# Refining a minibinder against 6-carboxy-5,6,7,8-tetrahydropterin synthase

The binder covered a patch of short strands and flanking loops on 6-carboxy-5,6,7,8-tetrahydropterin synthase from Alphaproteobacteria. The surface was largely polar, with exposed backbone, histidine rings and a few small hydrophobic side chains. The 77-residue minibinder laid its first helix across it, with helices 2 and 3 at the edges.

Target sequence: MLIYKDFTFDSAHVLEGYDKTHPYGRVHGHSFRARVWIKGNPESKNSMITDLGFIDKECENVKVLLDHNTLNNVDGLTNPTLEGLCIFIWKKLIIKFSDLNKIEVHRDQSGEGCIYHGPEKN

Starting binder: SARKAQQLETLLVLAIRAHARSRRPEDVYEHFLRSVRKKGIDASPEEIIALFRDELKFAKDPADQAFYRELLRLARQ

Modelled complex:
């Protein structure tokens, strides 16, 4: 069984390699939607599906790091890309949810998204 | 600092995006100030005026120029 929680954030970034006199060196805003998937098994790991209130709280803690921030300055976010955001959100949430299944990040206005299933196993 | 200036620019850009349909300078200015307060950024009036002057400097469209002039007027009140 998979459960999910969505959260949205509006963030900005600057393209590196340009100064402020160049249009690309200015801040560009984007709207994102993240989807967090958690695997639950009522019979094998615990008798209850993970508390949706706890999921909501931990998603809010991650949202605060991204929302209304310049992504270039977010500690632990290597690249301000869809892929980088997926990995960042995964790293923050795997600490709280051992059964984390996958992370999605979307720019719905452009129809673009990334799905990250966590680090590859050997 | 450069990091604070960039953060203020981010909040302005996002406030403009939030009001893209109406583009009323008063609504953008109020949204921007609310965001600055919510983020806990200690921004002086001079820093805010400097941001708006910088945006006006690089604005090429007459409608954008008029918009940023109005933001400057609001910040100087």
């Amino acid at each position: 069984m998979l459960i999910y929680k969505d959260f949205t954030f509006d963030s900005a970034h600057v393209l590196e390699g340009y100064d402020k006199t160049h249009p690309y060196g200015r801040v560009h805003g984007h709207s994102f939607r993240a989807r967090v998937w958690i695997k639950g098994n009522p019979e094998s790991k615990n008798s209850m599906i993970t508390d949706l209130g706890f999921i909501d709280k931990e998603c809010e803690n991650v949202k605060v790091l991204l929302d209304h921030n310049t992504l270039n300055n977010v500690d632990g976010l290597t690249n301000p890309t869809l892929e980088g955001l997926c990995i960042f959100i995964w790293k923050k949430l795997i600490i709280k949810f051992s059964d984390l299944n996958k992370i999605e990040v979307h720019r719905d206005q452009s129809g673009e998204g990334c799905i990250y299933h966590g680090p590859e196993k050997n | 600092s450069a990091r604070k200036a960039q953060q203020l620019e981010t909040l302005l850009v996002l406030a403009i995006r939030a009001h893209a349909r109406s583009r009323r300078p008063e609504d953008v200015y109020e949204h921007f100030l609310r965001s600055v307060r919510k983020k806990g950024i200690d921004a002086s009036p001079e820093e805010i005026i400097a941001l708006f002057r910088d945006e006006l400097k690089f604005a090429k469209d007459p409608a954008d120029q008029a918009f940023y002039r109005e933001l400057l007027r609001l910040a100087r009140q």

Every structure and every effect on binding here was computed, and none was measured. Each design was made from, and compared with, the best one so far, called the template.

## 1. L11F, R17F, D54P and F58W

Binder L11 rested against target H68, and R17 lay over target G29 and H30, hydrogen-bonding to S31 and the G29 backbone. In helix 3, D54 grazed target K20, while F58 met K20, T21 and R26.

This design was likely a far poorer binder than the template. It could not be placed reliably on the target. Bulkier rings may have crowded the interface, or proline may have disrupted helix 3.

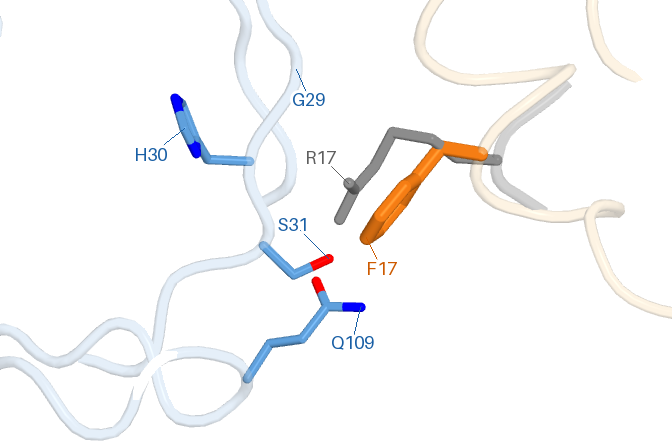
R17F near target G29, H30 and S31, with the old side chain gray, the new one orange and target residues blue. Each close-up shows one of several predicted models, with close polar atoms joined by dashes; some don't hold up in repeat predictions, and the text doesn't count them.

## 2. Q6T, E9Q, R17M and A63R

Binder Q6 touched target T70 and hydrogen-bonded to N73. E9 formed a salt bridge with target K20 and both touched V27 and bonded to its backbone. R17 covered target G29 and H30, while A63, in helix 4, had no lasting contact.

With these mutations, the complex was predicted to form more readily, and the design became the template. T6 and Q9 stayed against target T70 and V27, respectively, without the old polar bonds. M17 lay on target D10, G29 and H30, and R63 remained free. Flexible, nonpolar methionine may suit the flat surface at a glycine, though its contribution was not isolated.

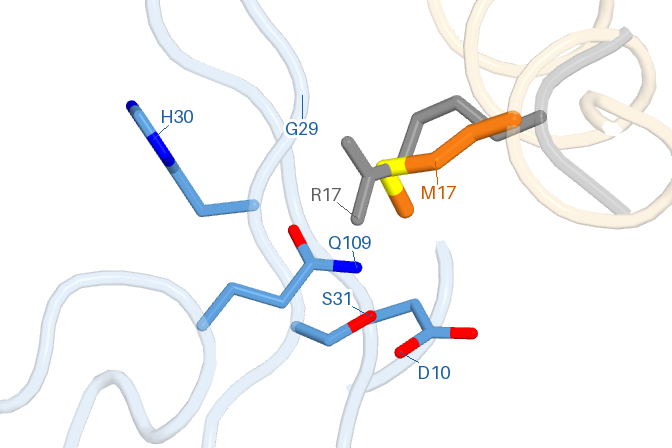
R17M beside target D10, G29, H30 and S31.

## 3. Q7N, L14F and K39L

Binder Q7 hydrogen-bonded to target N69 and T70, and L14 sat against target D10, S11 and H68. K39, in helix 2, lay along target H68 and bonded to N69 and the D67 backbone.

These mutations presumably made the binder far inferior to the template. N7 and L39 lost steady contact. F14 additionally reached target A12 and Q9 gained contacts, but binder R3, T10 and L11 lost some. The larger ring may have shifted helix 1 just as its polar anchors were removed.

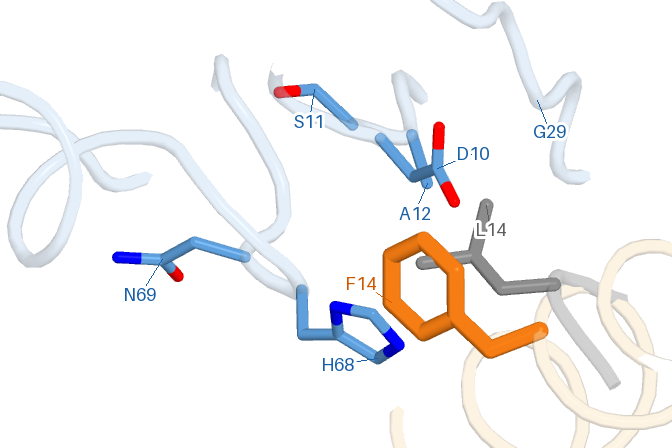
L14F among target D10, S11, A12 and H68.

## 4. Q7D, M17I, D54L and F58L

Binder Q7 bonded to target N69 and T70, M17 covered target D10, G29 and H30, and F58 touched target T21. D54 had no steady partner.

In the model, the interaction was severely undermined, and no dependable binding position emerged. Aspartate lacks glutamine's reach and isoleucine branches close to the backbone, so either could have spoiled the fit.

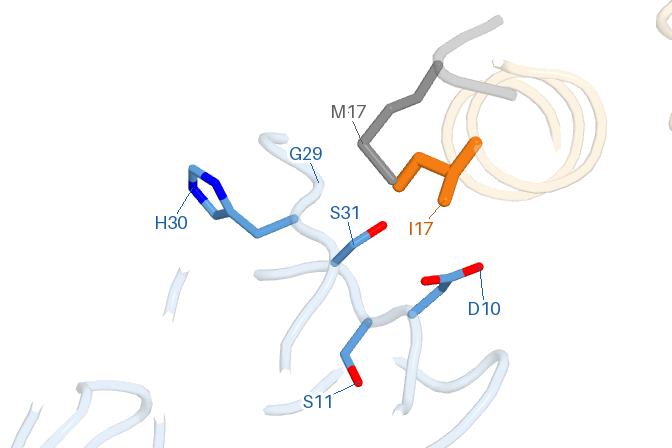
M17I near target D10, G29 and H30.

## 5. L11V, L14N and E55D

Binder L11 and L14 both leaned on target H68, with L14 also meeting D10 and S11. E55 only brushed target R26.

Predicted binding moved sharply downward, and the binder's placement became uncertain. Shortening one leucine and making the other polar probably stripped away the hydrophobic cover around target H68.

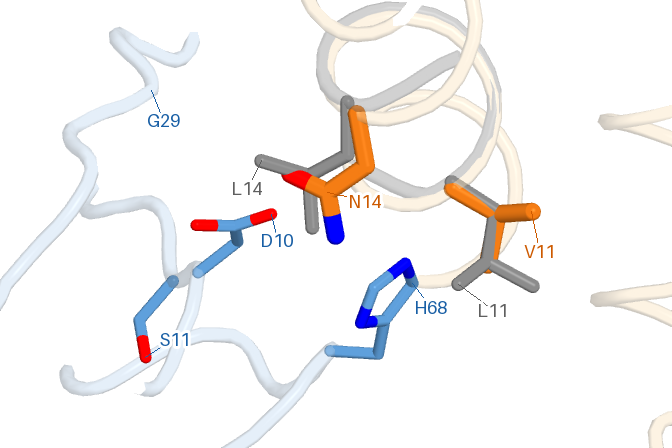
L14N and L11V near target D10, S11 and H68, with the variant laid onto the earlier design's pose.

## 6. F58S

Binder F58 rested on target T21, at the edge of the interface.

The mutant was likely on par with the template, which was retained. S58 hydrogen-bonded to target H22. Either that bond compensated for the missing ring, or the ring had contributed little.

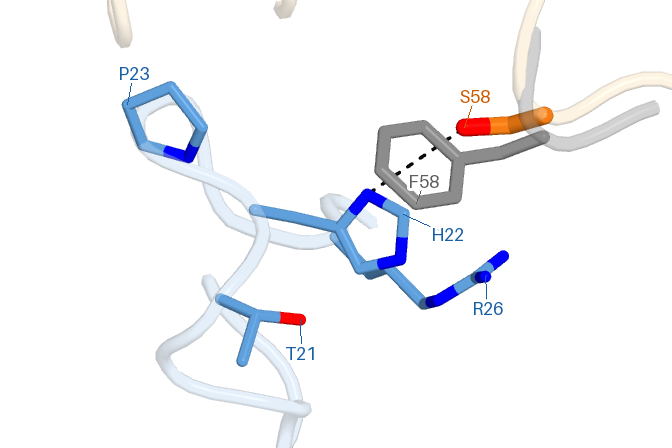
F58S beside target T21 and H22.

## 7. Q9V, V13W, M17Q and E55H

Binder Q9 and V13 both contacted target V27. M17 lay on target D10, G29 and H30, and E55 skimmed target R26.

The complex was expected to form far less readily, and its geometry was unresolved. Tryptophan may have been too large for valine's place, while glutamine made position 17 more polar.

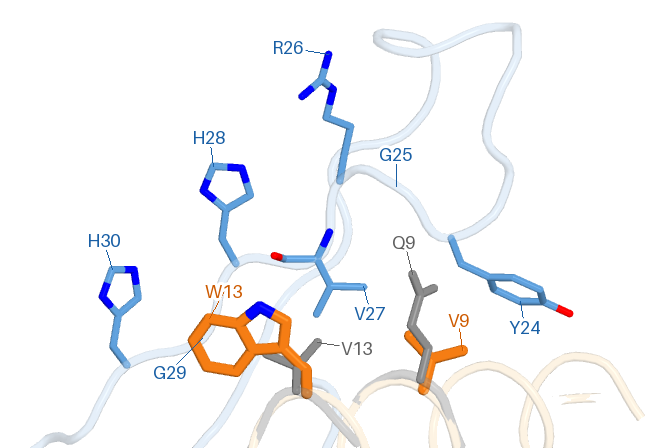
V13W and Q9V along target R26, V27 and H28.

## 8. T10K, L14F, D54E and F58P

Binder T10 touched target A12 and hydrogen-bonded to T70. L14 met target D10, S11 and H68, F58 met target T21, and D54 had no stable contact.

The binder was presumably much inferior to the template, with no trustworthy docking arrangement. Lysine and phenylalanine may have overfilled the middle of the interface, although proline could also have distorted helix 3.

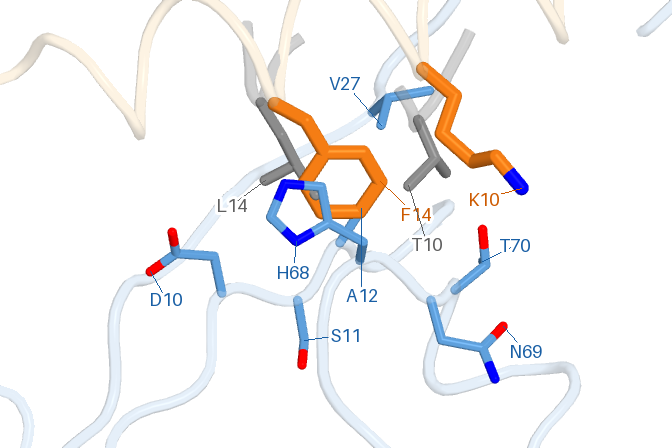
L14F and T10K near target S11, A12, H68 and T70.

## 9. H31D

Binder H31, in helix 2, made only glancing contact with target H68.

This mutation reinforced the predicted interaction and was carried forward. D31 had no steady target contact, and binder Q7 lost its hydrogen bonds to target N69 and T70. The contacts did not explain the gain.

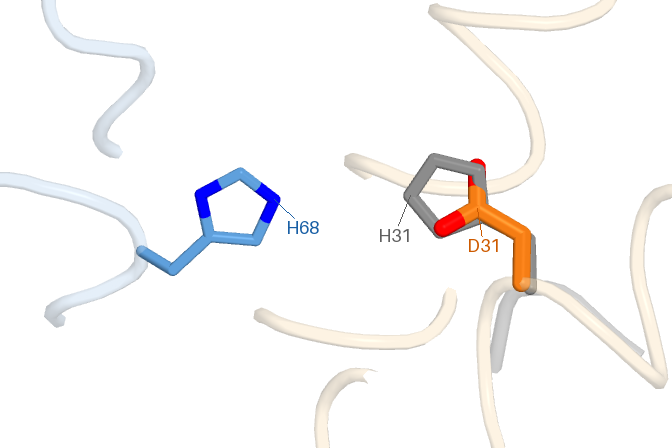
H31D near target H68.

## 10. Q7Y and D54Y

Binder Q7 now only grazed target N69 and T70, as D54 did target R26.

The computed trend in binding was downward, so the template stood. Y7 hydrogen-bonded to target N69, and Y54 lay against target H22 and Y24, bonding to the latter's backbone. However, binder K39 lost its bond to target N69, E55 its salt bridge to R26, and F58 its contact with T21. The new contacts apparently did not repay those losses.

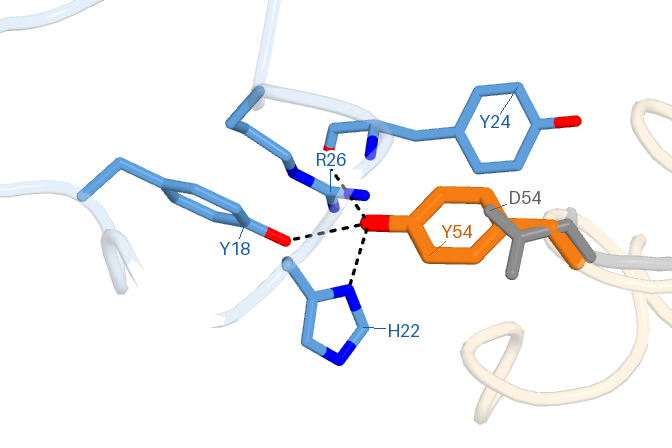
D54Y beside target H22, Y24 and R26.

## 11. M17Y, D54K and E55W

Binder M17 covered target D10, G29 and H30. D54 lightly touched target R26, with which E55 formed a salt bridge.

This was likely a much poorer binder than the template, and the model could not settle its position. A rigid ring may fit badly at 17, and the helix 3 mutations left a positive charge in place of the acids near target R26.

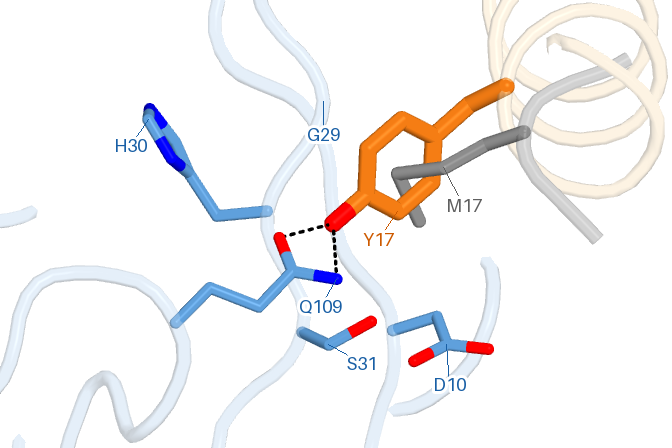
M17Y near target D10, G29 and H30.

## 12. L14H, M17K and F58L

Binder L14 and M17 together spanned target D10, S11, G29, H30 and H68, while F58 touched target T21 and R26.

The complex was predicted to form much less readily, with no convincing orientation. Burying polar histidine and charged lysine in place of nonpolar side chains was a plausible cost.

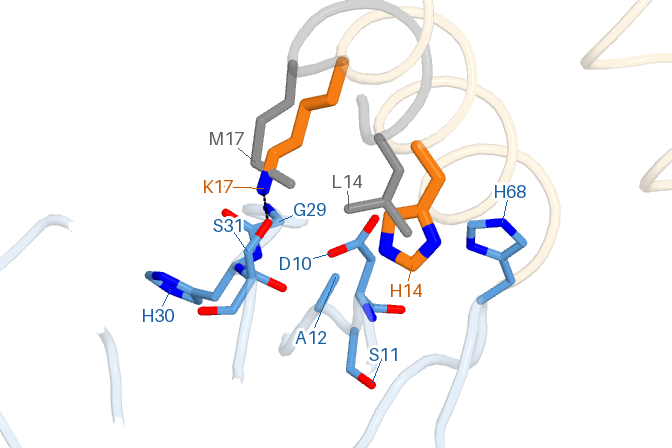
L14H and M17K near target D10, S11, G29, H30 and H68.

## 13. R3N, V13L, L14S and F58L

Binder R3 lay against target N73, V13 against V27, L14 against D10, S11 and H68, and F58 against T21 and R26.

These mutations presumably left the binder far inferior to the template, and its placement was again unreliable. Serine may have left a gap at 14, though the other mutations could have contributed.

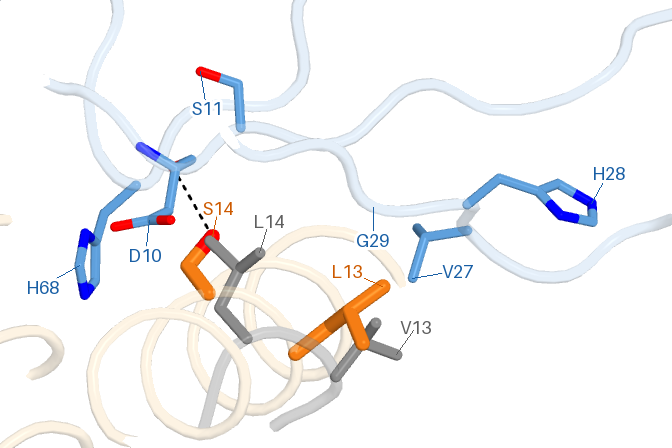
L14S and V13L near target D10, S11, V27 and H68.

## 14. Q9E and I41L

Binder Q9 touched target V27, while I41 sat in a loop without lasting target contact.

The modelled interaction was strengthened, and this design became the template. E9, the starting residue restored, kept its V27 contact and regained the salt bridge with target K20. L41 made no steady contact, but binder Q7 now hydrogen-bonded to target T70 and the H68 and T70 backbones. Either set of polar bonds could have helped.

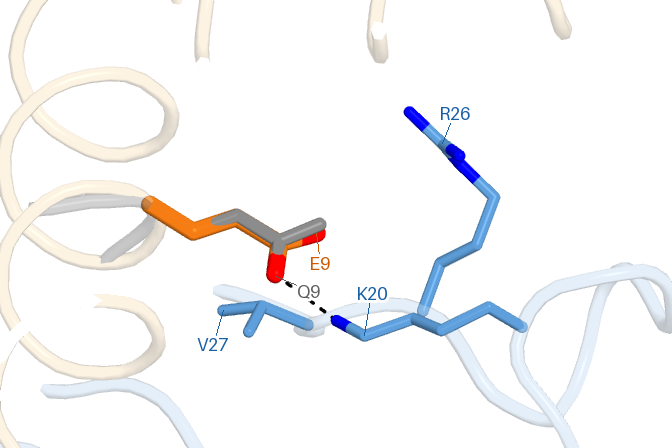
Q9E near target K20, R26 and V27.

## 15. M17F and F58M

Binder M17 lay across target D10, G29 and H30, and F58 across target K20, T21 and R26.

Expected binding fell steeply. F17 touched only target G29, and M58 only target R26. Binder V13 also lost target V27, and L14 lost S11. Since serine had been tolerated at 58, the ring at 17 was the likelier cause, perhaps by propping helix 1 away from the surface.

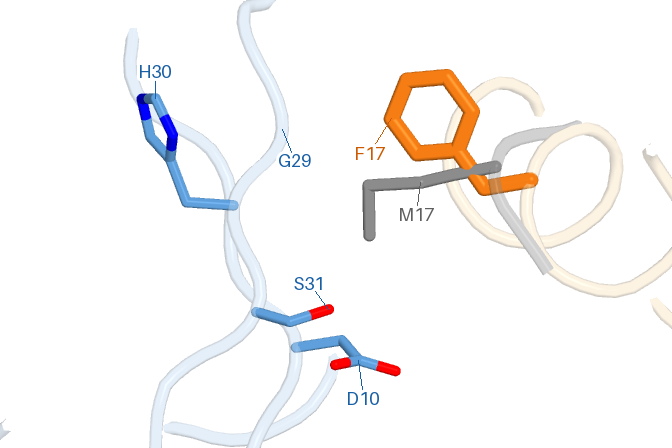
M17F beside target D10, G29 and H30.

## 16. R3S and Q7K

Binder R3 lay on target N73 and bonded to its backbone. Q7 hydrogen-bonded along target H68, N69 and T70.

The result was likely a poorer binder than the template. Neither S3 nor K7 held a steady contact, although binder A2 picked up target N73. Unlike glutamine, lysine's side chain cannot accept hydrogen bonds, which may matter on this loop.

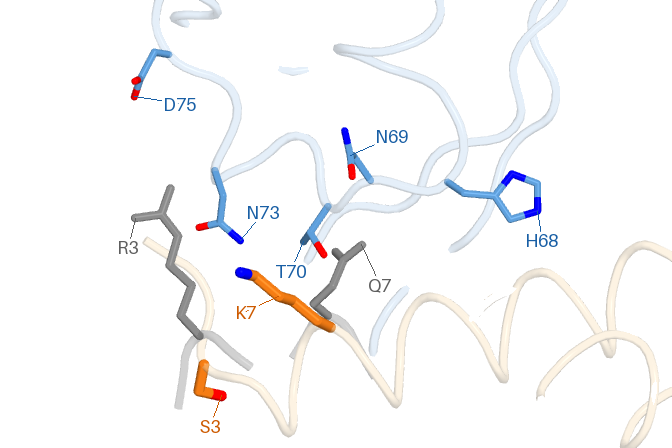
Q7K and R3S near target H68, N69, T70 and N73.

## 17. Q7H, S35H and E55Q

Binder Q7 bonded to target H68, N69 and T70. S35, in helix 2, just brushed target H68, and E55 formed a salt bridge with target R26.

The complex was predicted to form more readily, and the mutations were kept. H7 bonded to target N69 and the H68 backbone, while H35 both pressed against H68 and hydrogen-bonded to it. Q55 lost steady contact. Also gone were binder R3's bond to the N73 backbone and the contacts of E9 and F58 with target K20. A fuller enclosure of H68 may have outweighed these losses, but no mutation was tested alone.

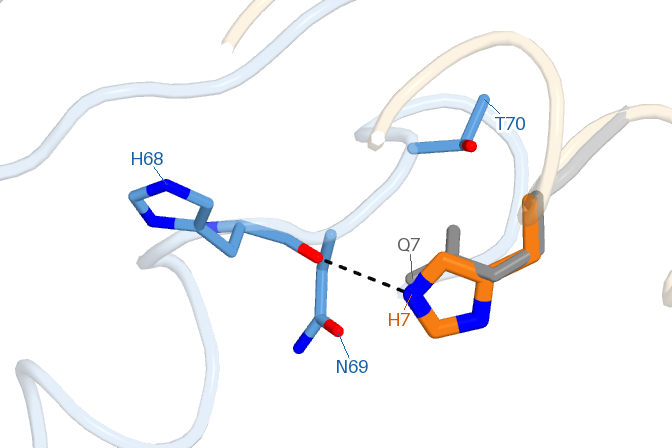
Q7H beside target H68, N69 and T70.

## What this target wants from a binder

Design 17 was the best overall, with a confidently modelled interface and far better predicted binding than the start. It carried Q6T, Q7H, R17M, H31D, S35H, I41L, E55Q and A63R.

Final binder: SARKATHLETLLVLAIMAHARSRRPEDVYEDFLRHVRKKGLDASPEEIIALFRDQLKFAKDPRDQAFYRELLRLARQ

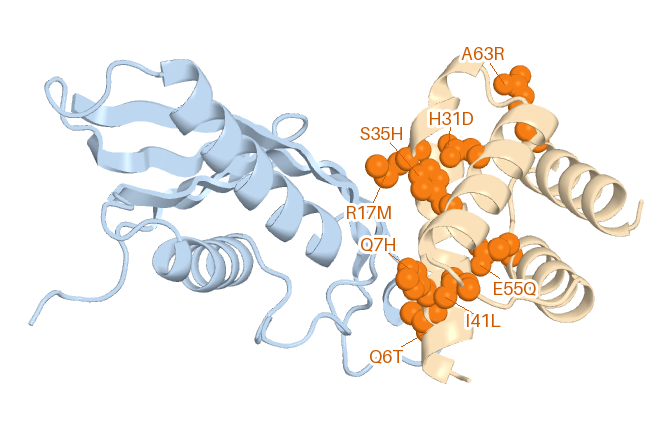
The final complex, with the target pale blue, the binder pale orange and side chains that differ from the start as orange spheres.

The predictions favored a close-fitting, mostly nonpolar face on helix 1: threonine at 10 against target A12 and T70, leucines at 11 and 14 against target H68, valine at 13 against target V27, and methionine at 17 over target G29 and H30.

Around that face, they favored hydrogen-bonding side chains toward target D67 to T70: histidine or glutamine at binder position 7, histidine at 35 and lysine at 39. Binder R3, T6 and E9 completed the rim. Helix 3 seemed less demanding, since 58 tolerated serine and the best design lacked the salt bridge from 55.

The predictions argued against aromatic or polar replacements for binder L14 and M17, and against shortening the side chain at 7. Those mutations always came with others, so the warnings rest on repeated patterns rather than isolated tests.